The target is an RNA-binding S4 domain-containing protein from Synechococcales.

Target sequence: MAVRFELRPVAELALPAPRPQRDLHTVEASQRLDAVASAGFGLSRNRMATLIREGAVRINWKVVTSPSRELAVGERVQLEGRGELRVEGVSETKRGCWRIHLIRS

Starting nanobody, numbered sequentially along the chain: QVQLQESGGGLVQPGGSLRLSCAASGRTSDIRRSSWFRQAPGKEREFVATAWYLSNVTFYADSVQGRFTVSRDNAKNTVYLQMNSLKPEDTAVYYCAIRLRVGYGGFQDYWGQGTQVTVSS

All structures and binding outcomes here are predictions from a modelled interface, not measurements.

## Variant 1: positions 55 and 107

What does Ser55Trp/Phe107Leu do to the starting nanobody, our first template? Predicted affinity decreases sharply, and the complex cannot be modelled reliably. In the template, CDR2's Ser55 sits against target Thr50 and Leu51 and hydrogen-bonds to Glu54, while CDR3's Phe107 rests on target Glu54 and Gly55. Tryptophan may be too bulky for the serine's niche, and leucine lacks a flat ring, but either mutation could be responsible.

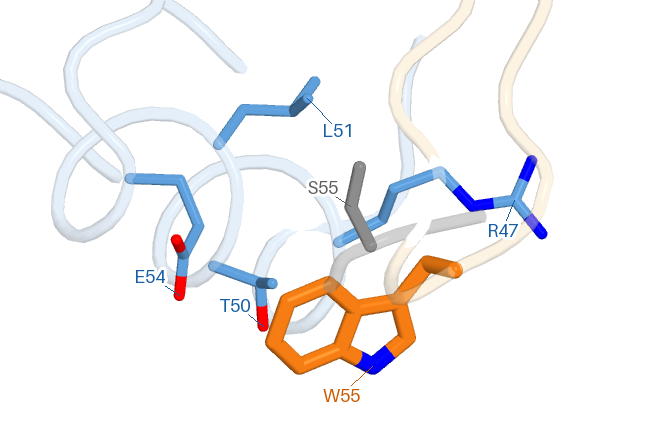
Ser55Trp near target Arg47, Thr50, Leu51 and Glu54, with the old side chain gray, the new one orange and target residues blue. Each close-up shows one of several predicted models, with close polar atoms joined by dashes; only those that persist from model to model count as bonds in the text.

## Variant 2: positions 54 and 59

How does Leu54Val/Phe59His fare in CDR2? It brings a large decrease in predicted affinity and no dependable docking. The template's Leu54 lies against target Glu54 and makes a backbone hydrogen bond to it, and Phe59 covers target Leu79, Gly81 and Arg82. Valine's branching could disturb the loop, or the smaller, more polar histidine could cover that patch poorly.

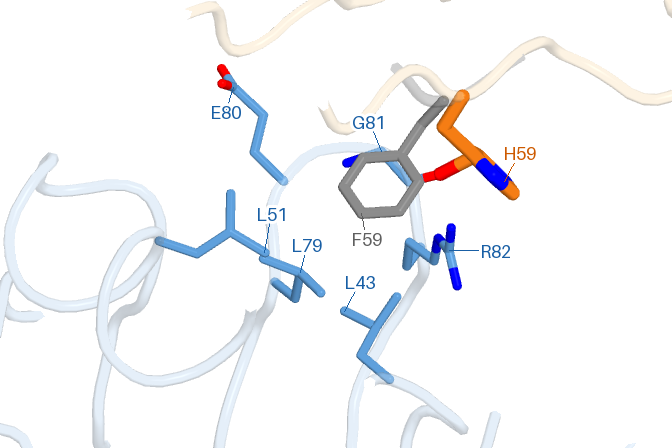
Phe59His among target Leu43, Leu51, Leu79, Glu80, Gly81 and Arg82.

## Variant 3: positions 33 and 54

What follows from Arg33Phe/Leu54Met? Predicted affinity decreases steeply, leaving the binding mode uncertain. Arg33, in CDR1, forms a salt bridge with target Glu80, and phenylalanine would put a rigid, nonpolar ring beside that charge. Methionine offers target Glu54 a more flexible partner than leucine. The two effects cannot be separated.

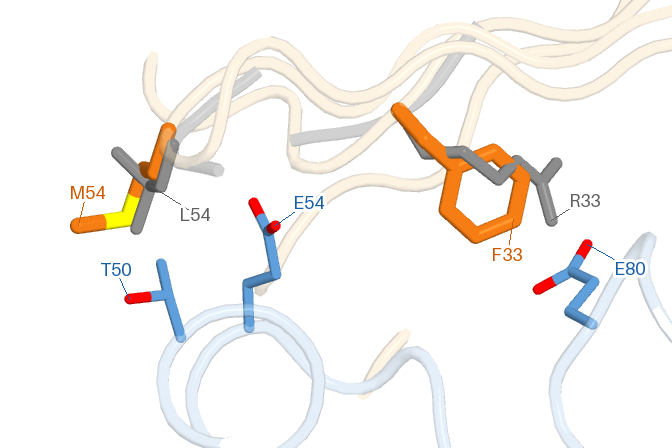
Arg33Phe/Leu54Met laid onto the template's pose, near target Thr50, Glu54 and Glu80.

## Variant 4: positions 33 and 53

What happens with Arg33Gly/Tyr53Phe? Predicted affinity is essentially unchanged, so the template stays. Gly33 gives up the salt bridge to target Glu80 and has no lasting contact, while CDR2's residue 53 only grazes target Glu54 with either ring. The salt bridge appears dispensable, so its loss alone is unlikely to explain variant 3.

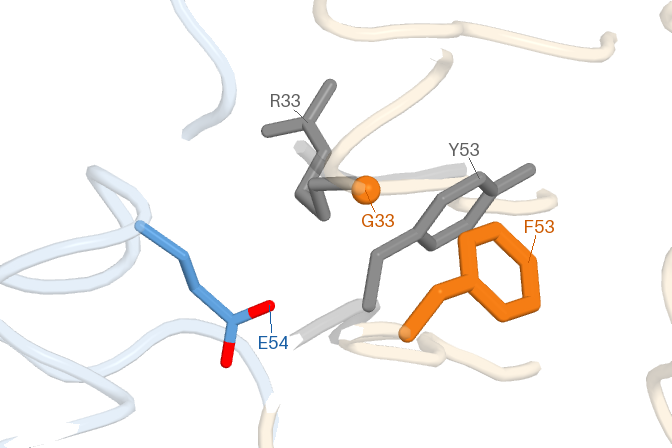
Arg33Gly/Tyr53Phe near target Glu54, with the template laid onto the new pose.

## Variant 5: position 59

What is the effect of Phe59Asn alone? Predicted affinity decreases. Asn59 still touches target Gly81 and Arg82, and it adds hydrogen bonds to Arg82 and the Glu80 backbone. The binder's Ser55 also gains a backbone hydrogen bond to target Arg47. However, the contact with target Leu79 disappears, suggesting that new polar bonds do not repay the loss of the ring's hydrophobic cover.

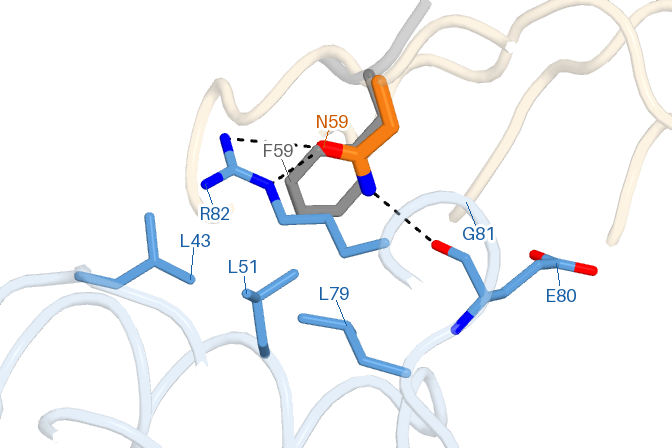
Phe59Asn among target Leu43, Leu51, Leu79, Glu80, Gly81 and Arg82.

## Variant 6: positions 57 and 101

Where does Val57Ser/Arg101Glu lead? Predicted affinity increases, and this becomes the template. CDR2's Val57 leans on target Arg47 and Leu51, whereas Ser57 hydrogen-bonds to Arg47, and the binder's Phe59 now reaches Leu51. CDR3's residue 101 has no stable target contact before or after. A hydroxyl plausibly suits the arginine better, though the charge reversal at 101 may also contribute indirectly.

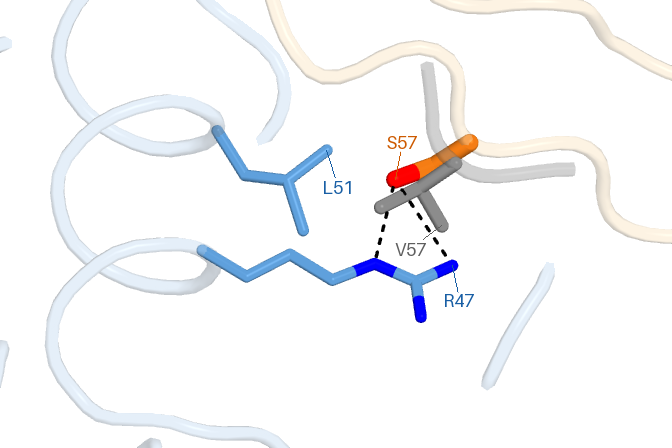
Val57Ser beside target Arg47 and Leu51.

## Variant 7: positions 53 and 57

How does the new template respond to Tyr53Phe/Ser57Gly? There is a large decrease in predicted affinity, with no trustworthy placement on the target. Tyr53 only brushes target Glu54, and Tyr53Phe was part of the neutral variant 4. Suspicion therefore leans toward Gly57, which cannot make serine's side-chain bond to target Arg47 and may loosen CDR2, though it is not tested alone.

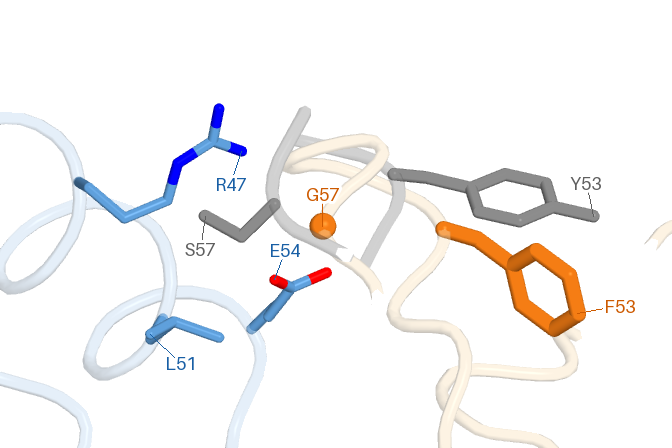
Tyr53Phe/Ser57Gly near target Arg47, Leu51 and Glu54.

## Variant 8: position 59

What does Phe59Asn do now that Ser57 and Glu101 are in place? Predicted affinity decreases drastically, and no convincing complex emerges. In this template Phe59 spans target Leu51 as well as Leu79, Gly81 and Arg82. Having taken over Leu51 from Val57, the ring may matter more than it did in variant 5.

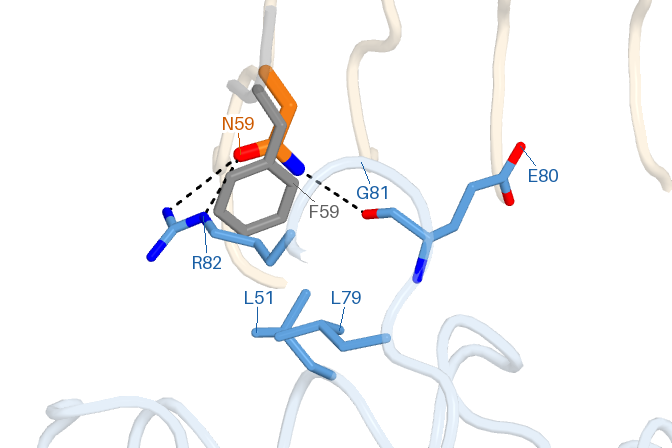
Phe59Asn beside target Leu51, Leu79, Glu80, Gly81 and Arg82.

## Variant 9: positions 55 and 59

What comes of Ser55Lys/Phe59Trp? Predicted affinity decreases greatly, and the binder's position is unresolved. Lysine might seem a natural partner for target Glu54, but it is much longer than the serine tucked against target Thr50 and Leu51. Tryptophan stays aromatic yet needs more room between target Leu51 and Arg82. Crowding at either site is plausible.

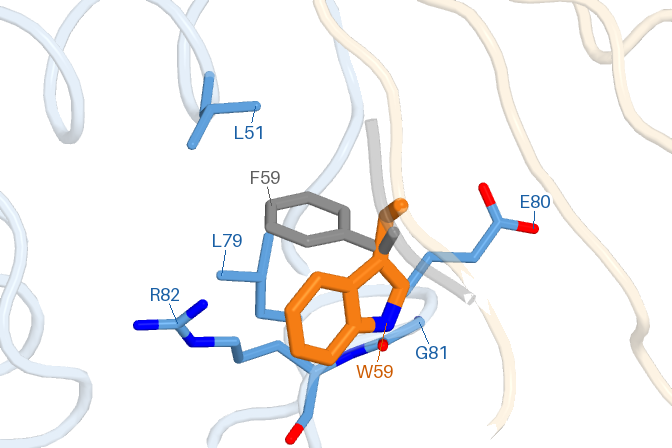
Phe59Trp laid onto the template's pose, near target Leu51, Leu79, Glu80, Gly81 and Arg82.

## Variant 10: position 56

Does Asn56Gly shift the balance? Predicted affinity holds about level, and the mutation is not kept. Asn56, in CDR2, has no persistent target contact, and Gly56 merely skims target Arg47. This side chain seems to contribute little to the interface.

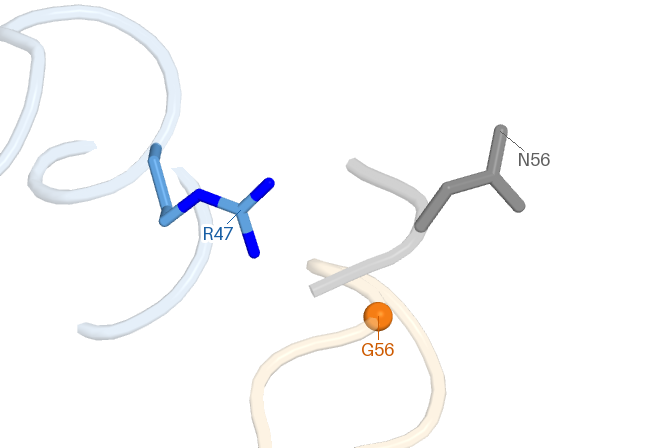
Asn56Gly near target Arg47.

## Variant 11: positions 57 and 59

How does Ser57Asn/Phe59Gly compare with the template? The decrease in predicted affinity is large, and the model finds no reliable fit. Asparagine could still hydrogen-bond to target Arg47, though with a different reach from serine. Glycine removes the ring covering target Leu51, Leu79, Gly81 and Arg82. That loss fits the earlier results at 59, but Asn57 may share the blame.

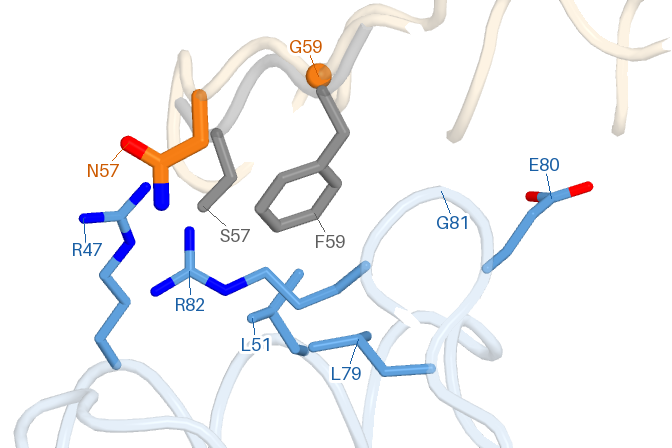
Ser57Asn/Phe59Gly laid onto the template's pose, near target Arg47, Leu51, Leu79, Glu80, Gly81 and Arg82.

## Variant 12: position 106

What does Gly106Val change in CDR3? Predicted affinity increases, so Val106 joins the template. Neither glycine nor valine here contacts the target consistently, but a salt bridge between the binder's Arg99 and target Glu80, also seen in the starting model, reappears. Valine restricts the backbone more than glycine and may steady the loop carrying Arg99 and Phe107.

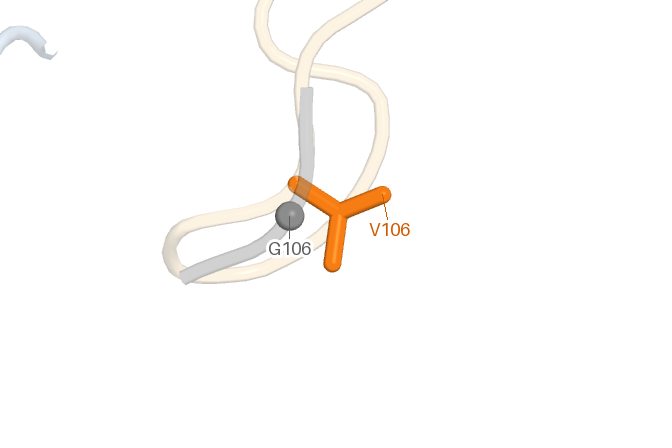
Gly106Val, with no target residue close enough to be drawn.

## Variant 13: positions 52 and 55

What is the result of Trp52Val/Ser55Asn in CDR2? Predicted affinity decreases heavily, with no credible bound arrangement. The template's Trp52 spreads over target Leu51, Glu54, Gly55, Ala56 and Glu80, a surface valine is probably too small to cover. Asparagine stays polar but may not reproduce Ser55's close fit and bonding to target Glu54. Either loss could matter.

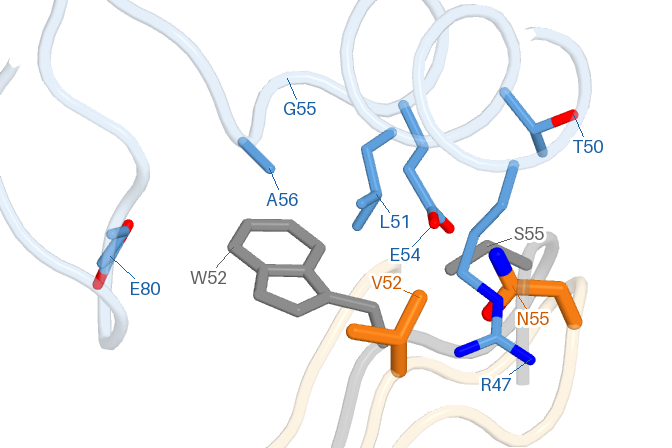
Trp52Val/Ser55Asn laid onto the template's pose, near target Arg47, Thr50, Leu51, Glu54, Gly55, Ala56 and Glu80.

## Variant 14: positions 33 and 107

How does Arg33Asp/Phe107Thr turn out? A steep decrease in predicted affinity accompanies an ill-defined complex. Aspartate would replace the salt bridge to target Glu80 with a like charge, which may be worse than having no side chain. Threonine removes a ring that by now lies across target Val63 and Thr65 as well as Glu54 and Gly55. Repulsion, lost packing or both could be at work.

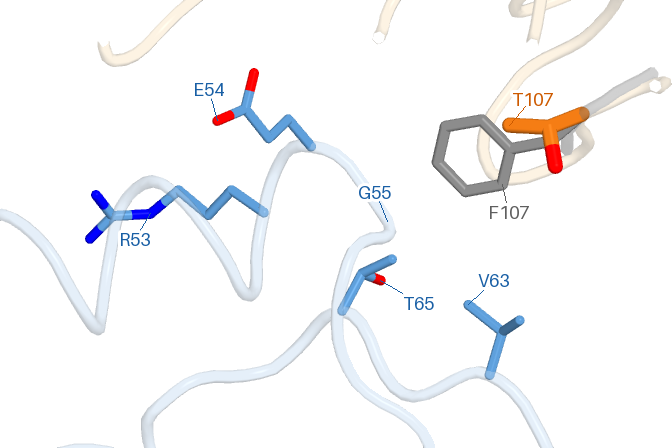
Phe107Thr laid onto the template's pose, near target Arg53, Glu54, Gly55, Val63 and Thr65.

## Variant 15: positions 33 and 53

What does Arg33Gly/Tyr53Val bring? Predicted affinity increases, and both mutations are carried forward. Val53 keeps the backbone hydrogen bond to target Glu54 that Tyr53 makes in this template. Target Glu80 loses its salt bridges with Arg33 and Arg99 and its contact with Trp52, while the framework's Phe47 now meets it. These contacts do not readily explain the gain. Variant 4 also carried Gly33, but had a different template and partner mutation, so neither change can take sole credit.

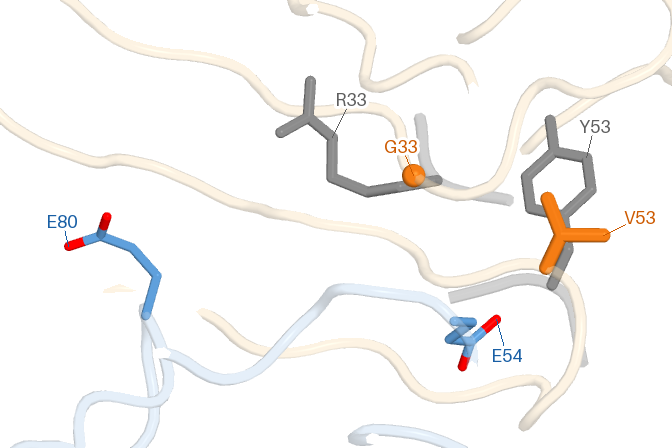
Arg33Gly/Tyr53Val near target Glu54 and Glu80.

## Variant 16: positions 32 and 52

What happens with Arg32His/Trp52Asn? Predicted affinity decreases sharply, and the docking becomes unreliable. CDR1's Arg32 lies against target Glu54, and histidine is shorter and mostly uncharged. Asparagine removes the broad ring covering target Leu51, Glu54, Gly55 and Ala56. As in variant 13, losing Trp52 is a likely cause, though not an isolated one.

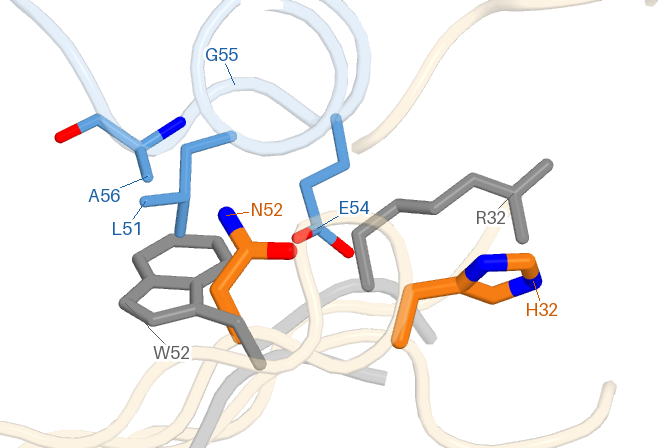
Arg32His/Trp52Asn laid onto the template's pose, near target Leu51, Glu54, Gly55 and Ala56.

## What the predictions favor

The best design is variant 15, which carries Arg33Gly/Tyr53Val/Val57Ser/Arg101Glu/Gly106Val. Its predicted affinity is far above that of the starting nanobody, and its interface is modelled with confidence.

Final sequence: QVQLQESGGGLVQPGGSLRLSCAASGRTSDIRGSSWFRQAPGKEREFVATAWVLSNSTFYADSVQGRFTVSRDNAKNTVYLQMNSLKPEDTAVYYCAIRLEVGYGVFQDYWGQGTQVTVSS

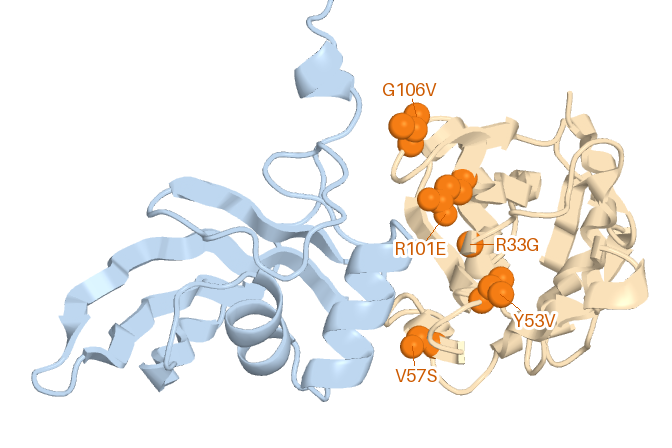
The final complex, with the target pale blue, the binder pale orange and side chains that differ from the start shown as orange spheres.

The predictions favor aromatic cover around a hydrogen-bonded CDR2. On the binder, Trp52 covers target Leu51 and Glu54 through Ala56, Phe59 spans Leu51, Leu79, Gly81 and Arg82, and Phe107 extends from Glu54 and Gly55 to Val63 and Thr65. The case for phenylalanine is clearest at 59, where a replacement was tested alone. The framework's Phe47, never mutated, lies against target Glu80 and Gly81.

Target Glu54 is the polar hub, with backbone hydrogen bonds involving the binder's Val53, Leu54 and Ser55, and further contact from Arg32. The models favor leucine at 54 and a small hydroxyl at 55, although replacements there always came with a second mutation. The binder's Arg99 bonds to the target's Gly55 backbone, despite lying near the like-charged Arg58.

At the edges, the predictions favor glycine at 33, serine at 57 and valine at 106, and salt bridges to target Glu80 appear optional. Ser57's bond to target Arg47 is not among the final model's contacts, so it may not be essential. The models argue against shrinking the central aromatic side chains, enlarging Ser55, trading Phe59's packing for hydrogen bonds and, more tentatively, placing a bulky ring or negative charge at 33 opposite target Glu80.